Q: The target is a D-mannonate oxidoreductase from the PVC group, possibly a single domain: MPFEKIPLPAWAKVFDLNLVGGFLLPCQEFGPAMCERGKGSIINIASVTSHLPLSKVIAYSASKAAVLSVTRFLAREWATKGVRVNSITPGFFPAEQNKKLLYNEDGTPSDRAKAIFGHTPMGRFGDSGELAGAAVYLASEKAASFVTGSDIVVDGGFLSQTI

The starting minibinder is: SKERKRRFRRAYKKYFPDVDDSEEAMNDAFDDNDDNAFPPFGSPFIIPTIGDRVYHVVGPFVRVYKIEGDRLKYVD

Here is the predicted structure of the unmutated complex.
Amino acid sequence: MPFEKIPLPAWAKVFDLNLVGGFLLPCQEFGPAMCERGKGSIINIASVTSHLPLSKVIAYSASKAAVLSVTRFLAREWATKGVRVNSITPGFFPAEQNKKLLYNEDGTPSDRAKAIFGHTPMGRFGDSGELAGAAVYLASEKAASFVTGSDIVVDGGFLSQTI
Amino acid sequence: SKERKRRFRRAYKKYFPDVDDSEEAMNDAFDDNDDNAFPPFGSPFIIPTIGDRVYHVVGPFVRVYKIEGDRLKYVD
Repeated sequence: MPFEKIPLPAWAKVFDLNLVGGFLLPCQEFGPAMCERGKGSIINIASVTSHLPLSKVIAYSASKAAVLSVTRFLAREWATKGVRVNSITPGFFPAEQNKKLLYNEDGTPSDRAKAIFGHTPMGRFGDSGELAGAAVYLASEKAASFVTGSDIVVDGGFLSQTI
Repeated sequence: SKERKRRFRRAYKKYFPDVDDSEEAMNDAFDDNDDNAFPPFGSPFIIPTIGDRVYHVVGPFVRVYKIEGDRLKYVD
């Protein structure tokens, strides 16, 4: 879709899903209880597209860049309430929602997957369990007590690749 | 926990009335990964934690995990 032909409803839906659905509504449900208790951790999920553009996903990229900003906002607002707010920036992890983009019908990597591998210094997708450590760390009051407003990048070096 | 999950799903569906909140959709949101898997591309999600409980929120759905050492264990 050329930029000048992006439908406004499609644009708005991406922002609604990622910012209202994926940030505002959950934070409104869980945040007040954490602040009342004086203890808690919120982990927002950004994207490598928060940091670098990818073709054909401008609304998604913009919404995920906003996740970094709202993470810092809540971190500042809730710091005195004992609630830490951080983000994880994942690289490329296979899931049911993206299988057709990343794999051919015979199970071999698609051209898109090969391009991702070529831009990822570790040369592979992340495994589904490889984000759990960042989540456990950021959730830990003992290990991450002074960590708020931060972003942990788990991307196999994707954001570190230049040429 | 269960009350919080129901309250959240209700609030989410009020804003997104066309969302598929069936059991099949819930299984699809989580079933393509193991208990420690994170996050599908394109699905909105967030991980709030309260005490030793970690809430994996995908769309209207919430799974609850307990922190055990360096891992997450599904509990609800």

How does it sit?

A: Every structure and outcome here comes from computer prediction, not measurement. The binder's first helix lies along the target helix spanning Asp16 to Phe30, while its first strand pairs with the target strand at Ser41 and Ile43. Below, substituted residues are the binder's, and the partners they touch are the target's.

Q: Thr49 hydrogen-bonds to Ser41 through its backbone, Leu72 rests on Val136, and Asn36 and Gly42 make glancing contact. Does Asn36Ile/Gly42Leu/Thr49Met/Leu72His reduce affinity?

A: Yes, predicted affinity drops sharply. The binder shifts, Met49 loses the backbone bond, and His72 only grazes Val136. Either loss could contribute.

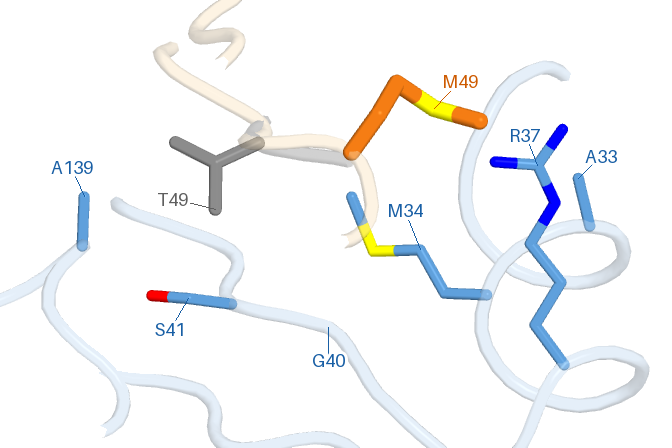
Thr49Met near target Arg37, Ser41 and Ala139, with the old side chain gray, the new one orange and target residues blue. Dashes in these pictures mark polar contacts in a single prediction; the description keeps to bonds found in a majority of the models.

Q: Tyr12 covers Gly21 and Leu25; Phe38 covers Leu131, Ala132 and Ala135. Could Tyr12Asn/Phe38Met boost binding?

A: No, modelled binding is far weaker, with no reliable placement. Removing both rings probably uncovers nonpolar surface.

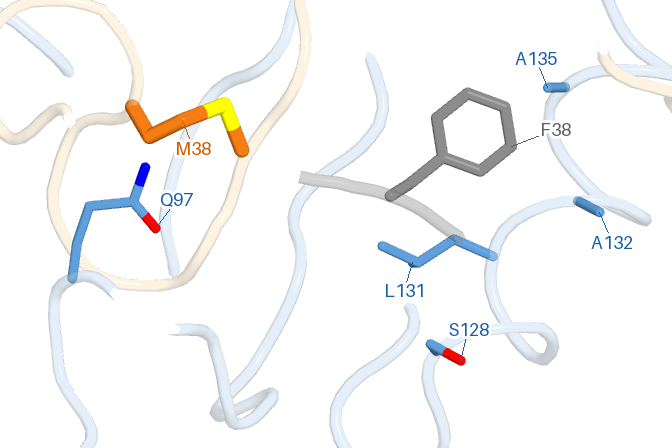
Phe38Met, overlaid on the earlier pose, near target Leu131, Ala132 and Ala135.

Q: Pro39 contacts Ile45, and Asp70 brushes Val136. Is Pro39Ala/Asp70Ala favourable or unfavourable?

A: Neither; the prediction looks neutral. Ala39 loses steady contact, but binder Pro40 picks up Phe93, perhaps compensating.

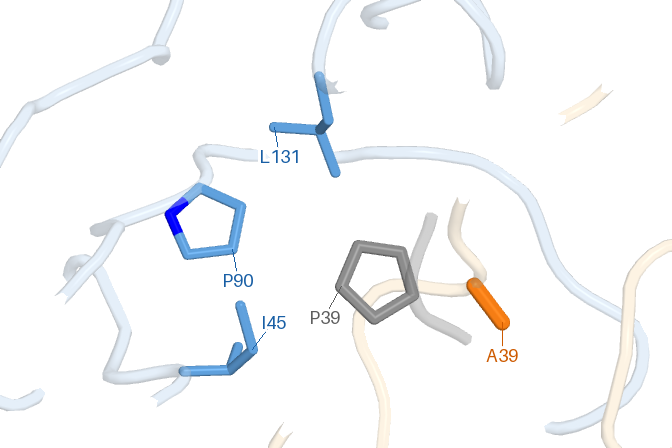
Pro39Ala near target Ile45, Pro90 and Leu131.

Q: Thr49 pairs with Ser41, Val57 meets Pro26 and Phe30, and Phe41 and Val54 touch lightly. Does Phe41Tyr/Thr49Ser/Val54Ala/Val57Thr strengthen, weaken or preserve binding?

A: Preserves it, by this estimate. The binder shifts, Ser49 loses the pairing and Thr57 leaves Phe30. A new backbone bond from binder Phe45 to Ile43 may offset this.

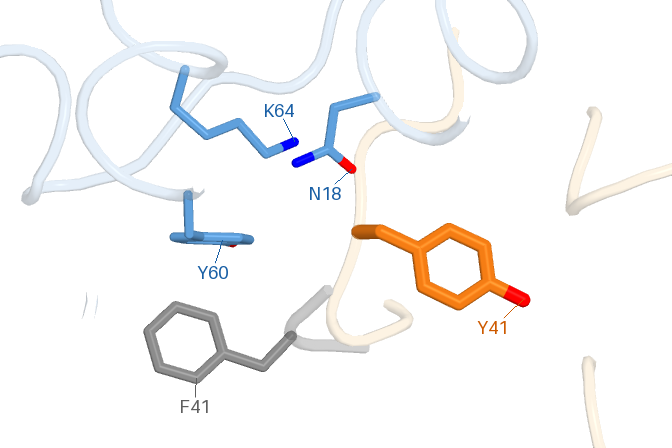
Phe41Tyr, with the old binder overlaid on the new pose, near target Asn18, Tyr60 and Lys64.

Q: Phe16 lies against Asp16, Leu17 and Gly21; Val54, Asp70 and Arg71 are peripheral. I can only afford improvements. Does Phe16Met/Val54Pro/Asp70Glu/Arg71Met qualify?

A: It doesn't; predicted binding falls steeply and the placement becomes uncertain. Losing the ring could matter, as could proline, which lacks the backbone NH used in strand pairing.

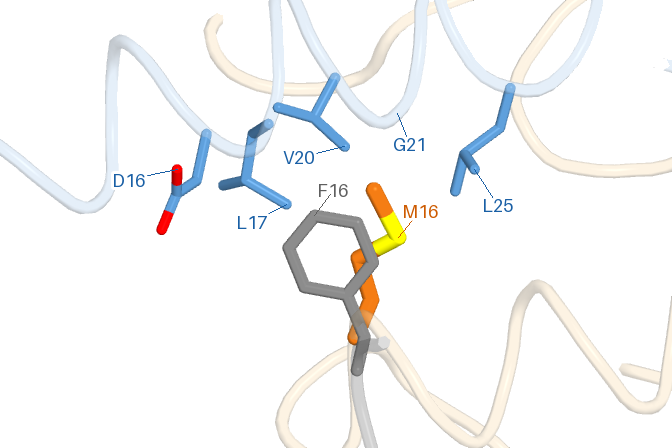
Phe16Met, overlaid on the earlier pose, near target Asp16, Leu17 and Gly21.

Q: With Phe16 on that same patch and Val54 skimming Ala139, does Phe16Arg/Val54Trp reduce affinity?

A: Yes, computed affinity declines. Arg16 forms a salt bridge with Asp16, and Trp54 reaches Ala135, Val136 and Ala139. These apparently don't repay the lost packing on Leu17 and Gly21.

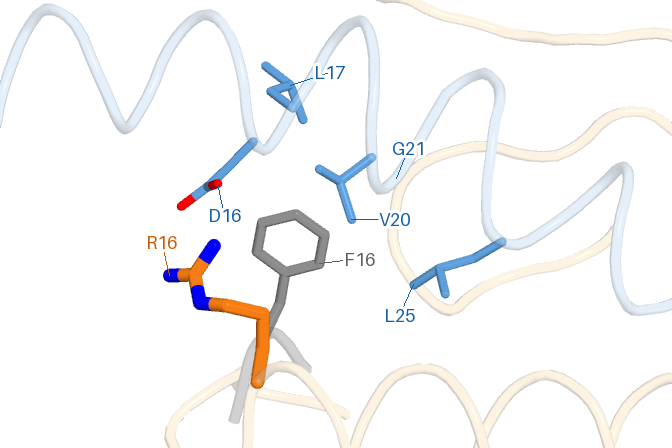
Phe16Arg near target Asp16, Leu17 and Gly21.

Q: Phe45 leans on Ile45, and Thr49 sits between Ser41 and Ala139. Could Phe45Ser/Thr49Val boost binding?

A: Yes, binding is predicted to rise, and this mutant becomes the baseline. Val49 keeps the backbone bond and adds packing on Ser41, while Ser45 touches only lightly. Valine keeps threonine's strand-friendly branching but replaces its hydroxyl with a methyl, which may suit this pocket. Neither substitution is tested alone.

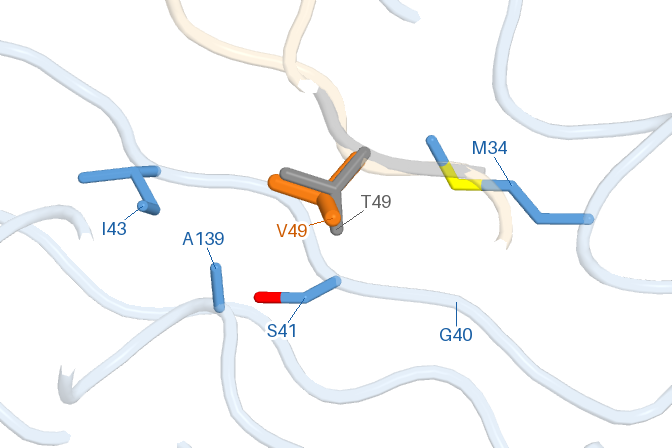
Thr49Val near target Ser41, Ile43 and Ala139.

Q: Phe8 contacts Leu25, Pro26 and Glu29, Phe41 contacts Phe93, Val49 holds Ser41, and Val54 grazes Ala139. Is Phe8Tyr/Phe41Ser/Val49Phe/Val54Leu favourable?

A: Unfavourable, as modelled. Tyr8 and Phe49 retain the old partners, but Ser41 on the binder gives up Phe93, a possible cost.

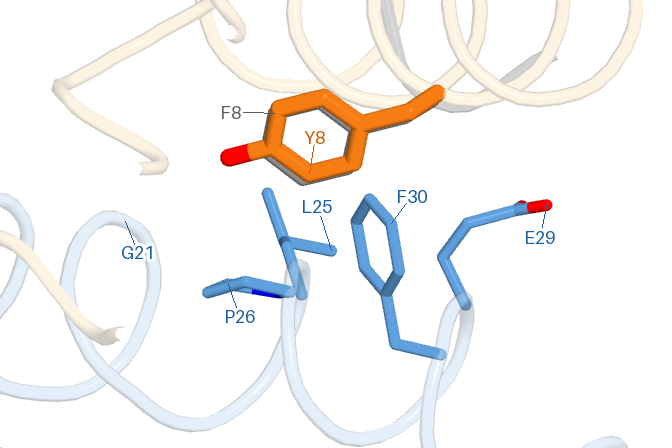
Phe8Tyr near target Leu25, Pro26, Glu29 and Phe30.

Q: Pro48 rests on Phe30, which Val62 just reaches. What is your estimate for Pro48Thr/Val62Leu?

A: It weakens predicted binding. Thr48 adds Met34 and Leu62 settles onto Phe30, though binder Asp31 loses its hydrogen bond to Glu96. The local contacts don't explain the decline.

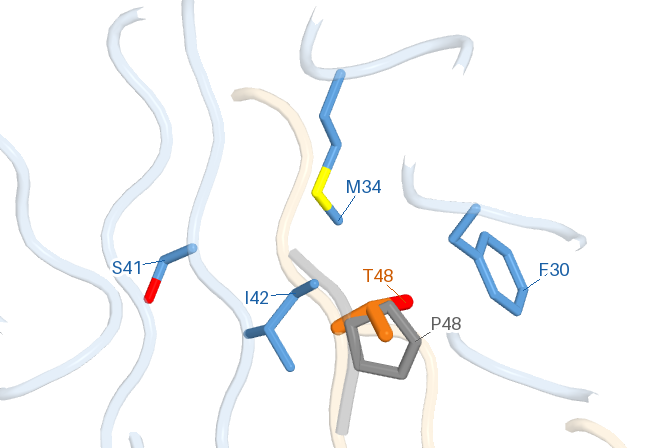
Pro48Thr near target Phe30 and Met34.

Q: Arg4 and Arg7 flank Glu29, Phe16 covers Leu17 and Gly21, and Gly51 brushes Arg37. Is Arg4Tyr/Arg7Asn/Phe16Leu/Gly51Glu worth my budget?

A: No; expected binding goes down. The Arg7 salt bridge disappears, Leu16 retains only Asp16, and binder Tyr15 loses its hydrogen bond there. The helix's grip probably loosens at both ends.

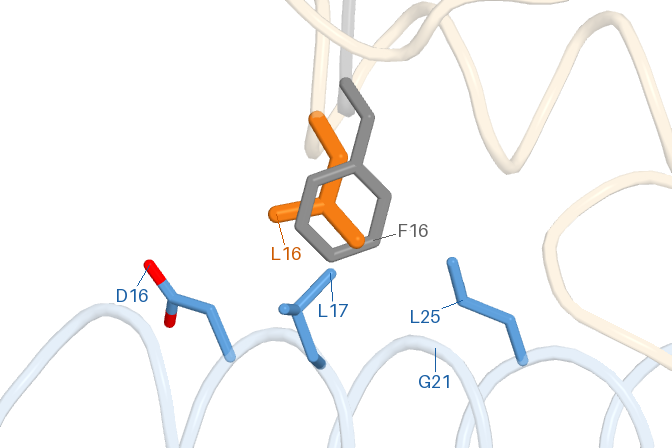
Phe16Leu near target Asp16, Leu17 and Gly21.

Q: Tyr12 sits over Gly21, and Asp70 skims Val136. Does Tyr12Asp/Asp70Glu reduce affinity?

A: Yes, heavily in the prediction, leaving no dependable pose. Glycine leaves room on a helix for a ring to lie flat, and a short polar replacement, like the earlier asparagine, probably cannot fill it.

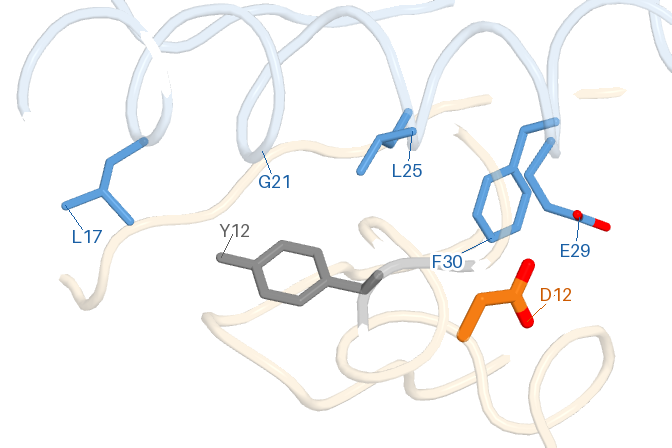
Tyr12Asp, overlaid on the earlier pose, near target Leu17, Gly21 and Leu25.

Q: Pro44 touches Leu17, Pro40 has no steady partner, and Asn36 and Asp70 graze Ser128 and Val136 respectively. Could Asn36Met/Pro40Ser/Pro44Gln/Asp70Trp boost binding?

A: Yes, modelled binding improves, making this the baseline. Trp70 spreads over Gly133, Val136 and Tyr137, Ser40 makes a backbone hydrogen bond to Tyr60, and Gln44 keeps Leu17. Burying that nonpolar patch plausibly helps, though the substitutions cannot be credited separately.

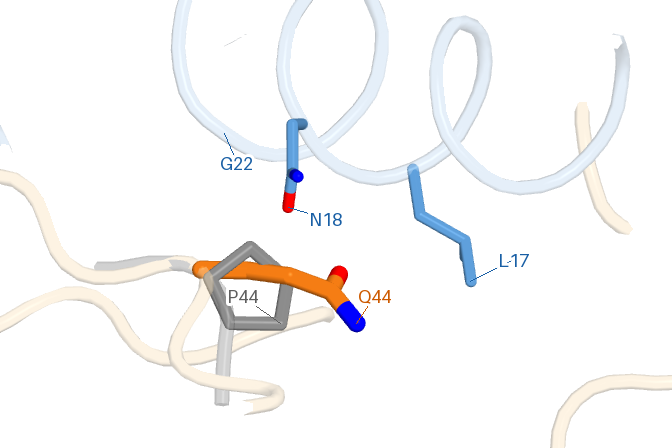
Pro44Gln near target Leu17, Asn18 and Gly22.

Q: Ile46 nestles against Pro26, Ile42 and Asn44, and Pro48 against Phe30. Is Ile46Ala/Pro48His favourable or unfavourable?

A: Neither, by prediction. Ala46 loses its packing, but His48 reaches Pro26, Cys27, Phe30, Met34 and Ile42. The larger residue may cover what the smaller vacates.

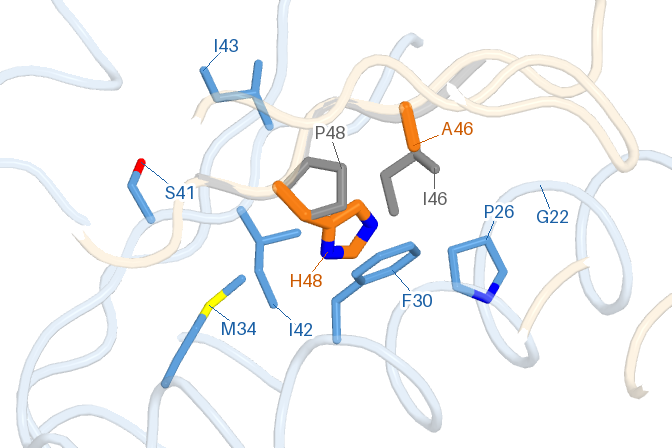
Ile46Ala/Pro48His near target Pro26, Phe30, Met34 and Ile42.

Q: Arg4 now forms a salt bridge with Glu29, Val57 meets Pro26 and Phe30, and Gly42 and Val54 touch lightly. Your estimate for Arg4Trp/Gly42Tyr/Val54Trp/Val57Phe?

A: It weakens binding greatly, by this estimate. Tyr42 gains Gln97 and Trp54 gains Ala135, but Trp4 keeps only Phe30. Added bulk seems a poor trade for the charge pairing.

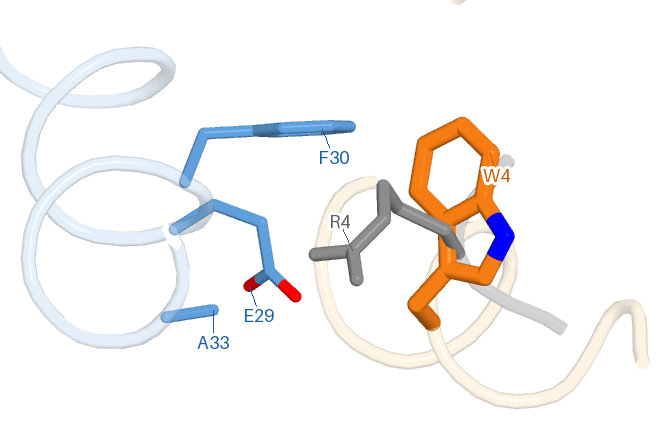
Arg4Trp near target Glu29, Phe30 and Ala33.

Q: Val49 presses on Ser41 and Ala139, and Gly69 brushes Val136. Does Val49Ala/Gly69Ala qualify as an improvement?

A: It doesn't; computed binding drops sharply. Ala49 keeps the backbone bond but loses packing on Ser41, and binder Leu72 leaves Val136. Alanine may underfill the pocket, and replacing Gly69 may strain its loop.

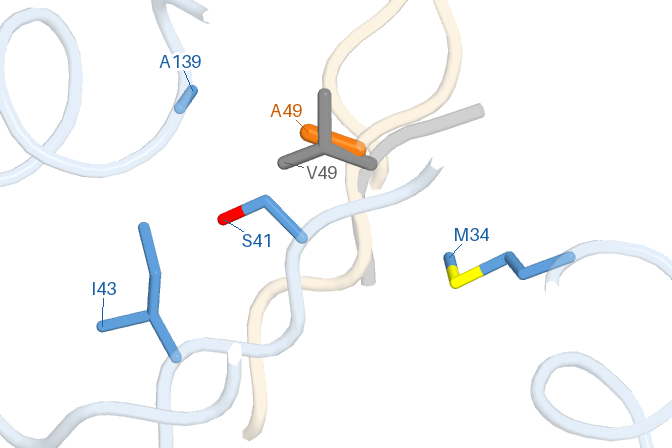
Val49Ala near target Ser41, Ile43 and Ala139.

Q: Leu72 rests on Val136, which Arg71 only skims. Does Arg71Ala/Leu72Arg reduce affinity?

A: Yes, the prediction is lower. Arg72 finds no steady partner, suggesting that Val136 prefers a nonpolar neighbour.

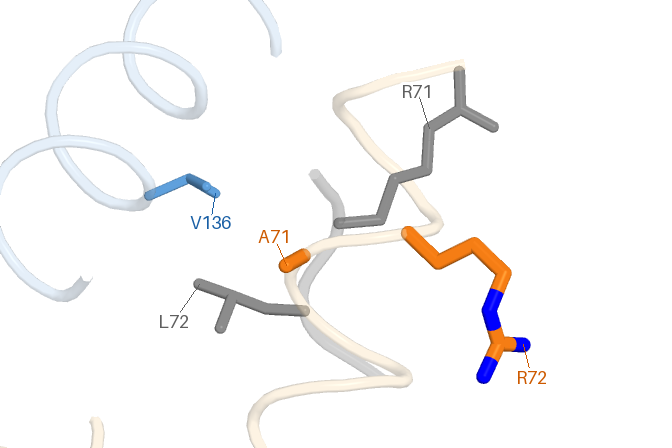
Arg71Ala/Leu72Arg, with the old binder overlaid on the new pose, near target Val136.

Q: Phe8 spans Leu25, Pro26 and Glu29, and Val49 packs against Ser41. Could Phe8Leu/Val49Ala boost binding?

A: No, expected binding falls. Leu8 misses Leu25, and Ala49 again loses packing on Ser41. Both smaller side chains may leave gaps.

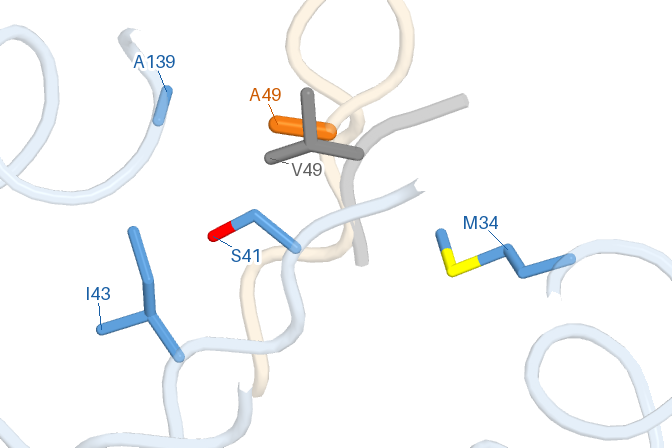
Val49Ala near target Met34, Ser41 and Ala139.

Q: Tyr15 hydrogen-bonds to Asp16 and Asp31 to Glu96's backbone; Pro48 touches Phe30, and Gly51 grazes Arg37. Is Tyr15Arg/Asp31Tyr/Pro48Trp/Gly51Trp favourable?

A: Unfavourable, as computed. Arg15 forms a salt bridge with Asp16 and both tryptophans add packing, but Tyr31 loses the hydrogen bond and binder Val57 leaves Phe30. Crowding may be responsible.

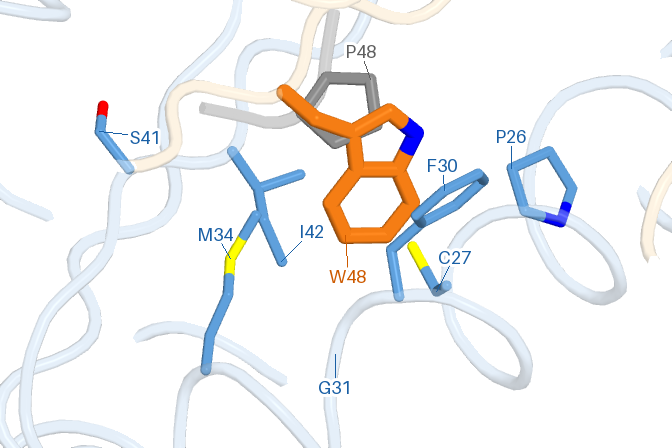
Pro48Trp near target Pro26, Phe30, Met34 and Ile42.

Q: Phe8 and Ile46 share Pro26, Asp31 bonds to Glu96, and Phe38 covers Ile45 and Leu131. Your estimate for Phe8His/Asp31Asn/Phe38Ile/Ile46Arg?

A: Much weaker predicted binding. Asn31 and Ile38 hardly reach the target, and His8 loses Glu29. Arg46 hydrogen-bonds to Gly22 and Asn44, but placing a charge in this largely nonpolar groove is probably costly.

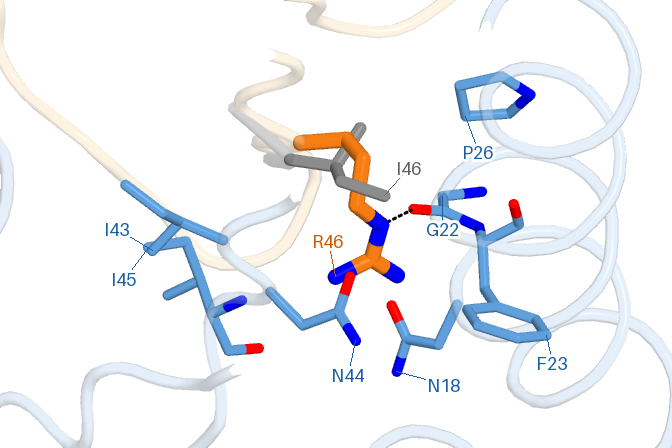
Ile46Arg near target Gly22, Phe23, Pro26 and Asn44.

Q: Which design comes out best?

A: The one combining Phe45Ser/Thr49Val with Asn36Met/Pro40Ser/Pro44Gln/Asp70Trp. It has a confidently modelled interface and far better predicted binding than the start: SKERKRRFRRAYKKYFPDVDDSEEAMNDAFDDNDDMAFPSFGSQSIIPVIGDRVYHVVGPFVRVYKIEGWRLKYVD

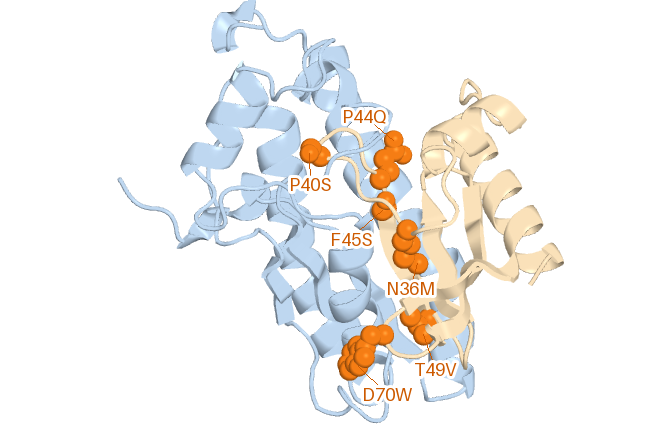
The final complex, with the target pale blue, the binder pale orange and the changed side chains as orange spheres.

Q: What does this target want from a binder?

A: The predictions favour aromatic rings at binder positions 8, 12, 15 and 16 along the target helix, and arginines at 4 and 7 beside Glu29. They favour backbone pairing from binder 47 and 49 to target Ile43 and Ser41, with a compact, branched valine at 49 and enough bulk between 46 and 48 to cover Pro26 and Phe30. Binder Phe38 suits target Leu131, Asp31 suits Glu96's backbone, and Trp70 and Leu72 suit the patch around Val136.

They disfavour small polar residues at binder 12, losing the ring at 16, alanine at 49, and charges at 46 or 72. Extra bulk or a new salt bridge alone is no guarantee of a better prediction. Because substitutions come in groups, each single-position preference remains an inference.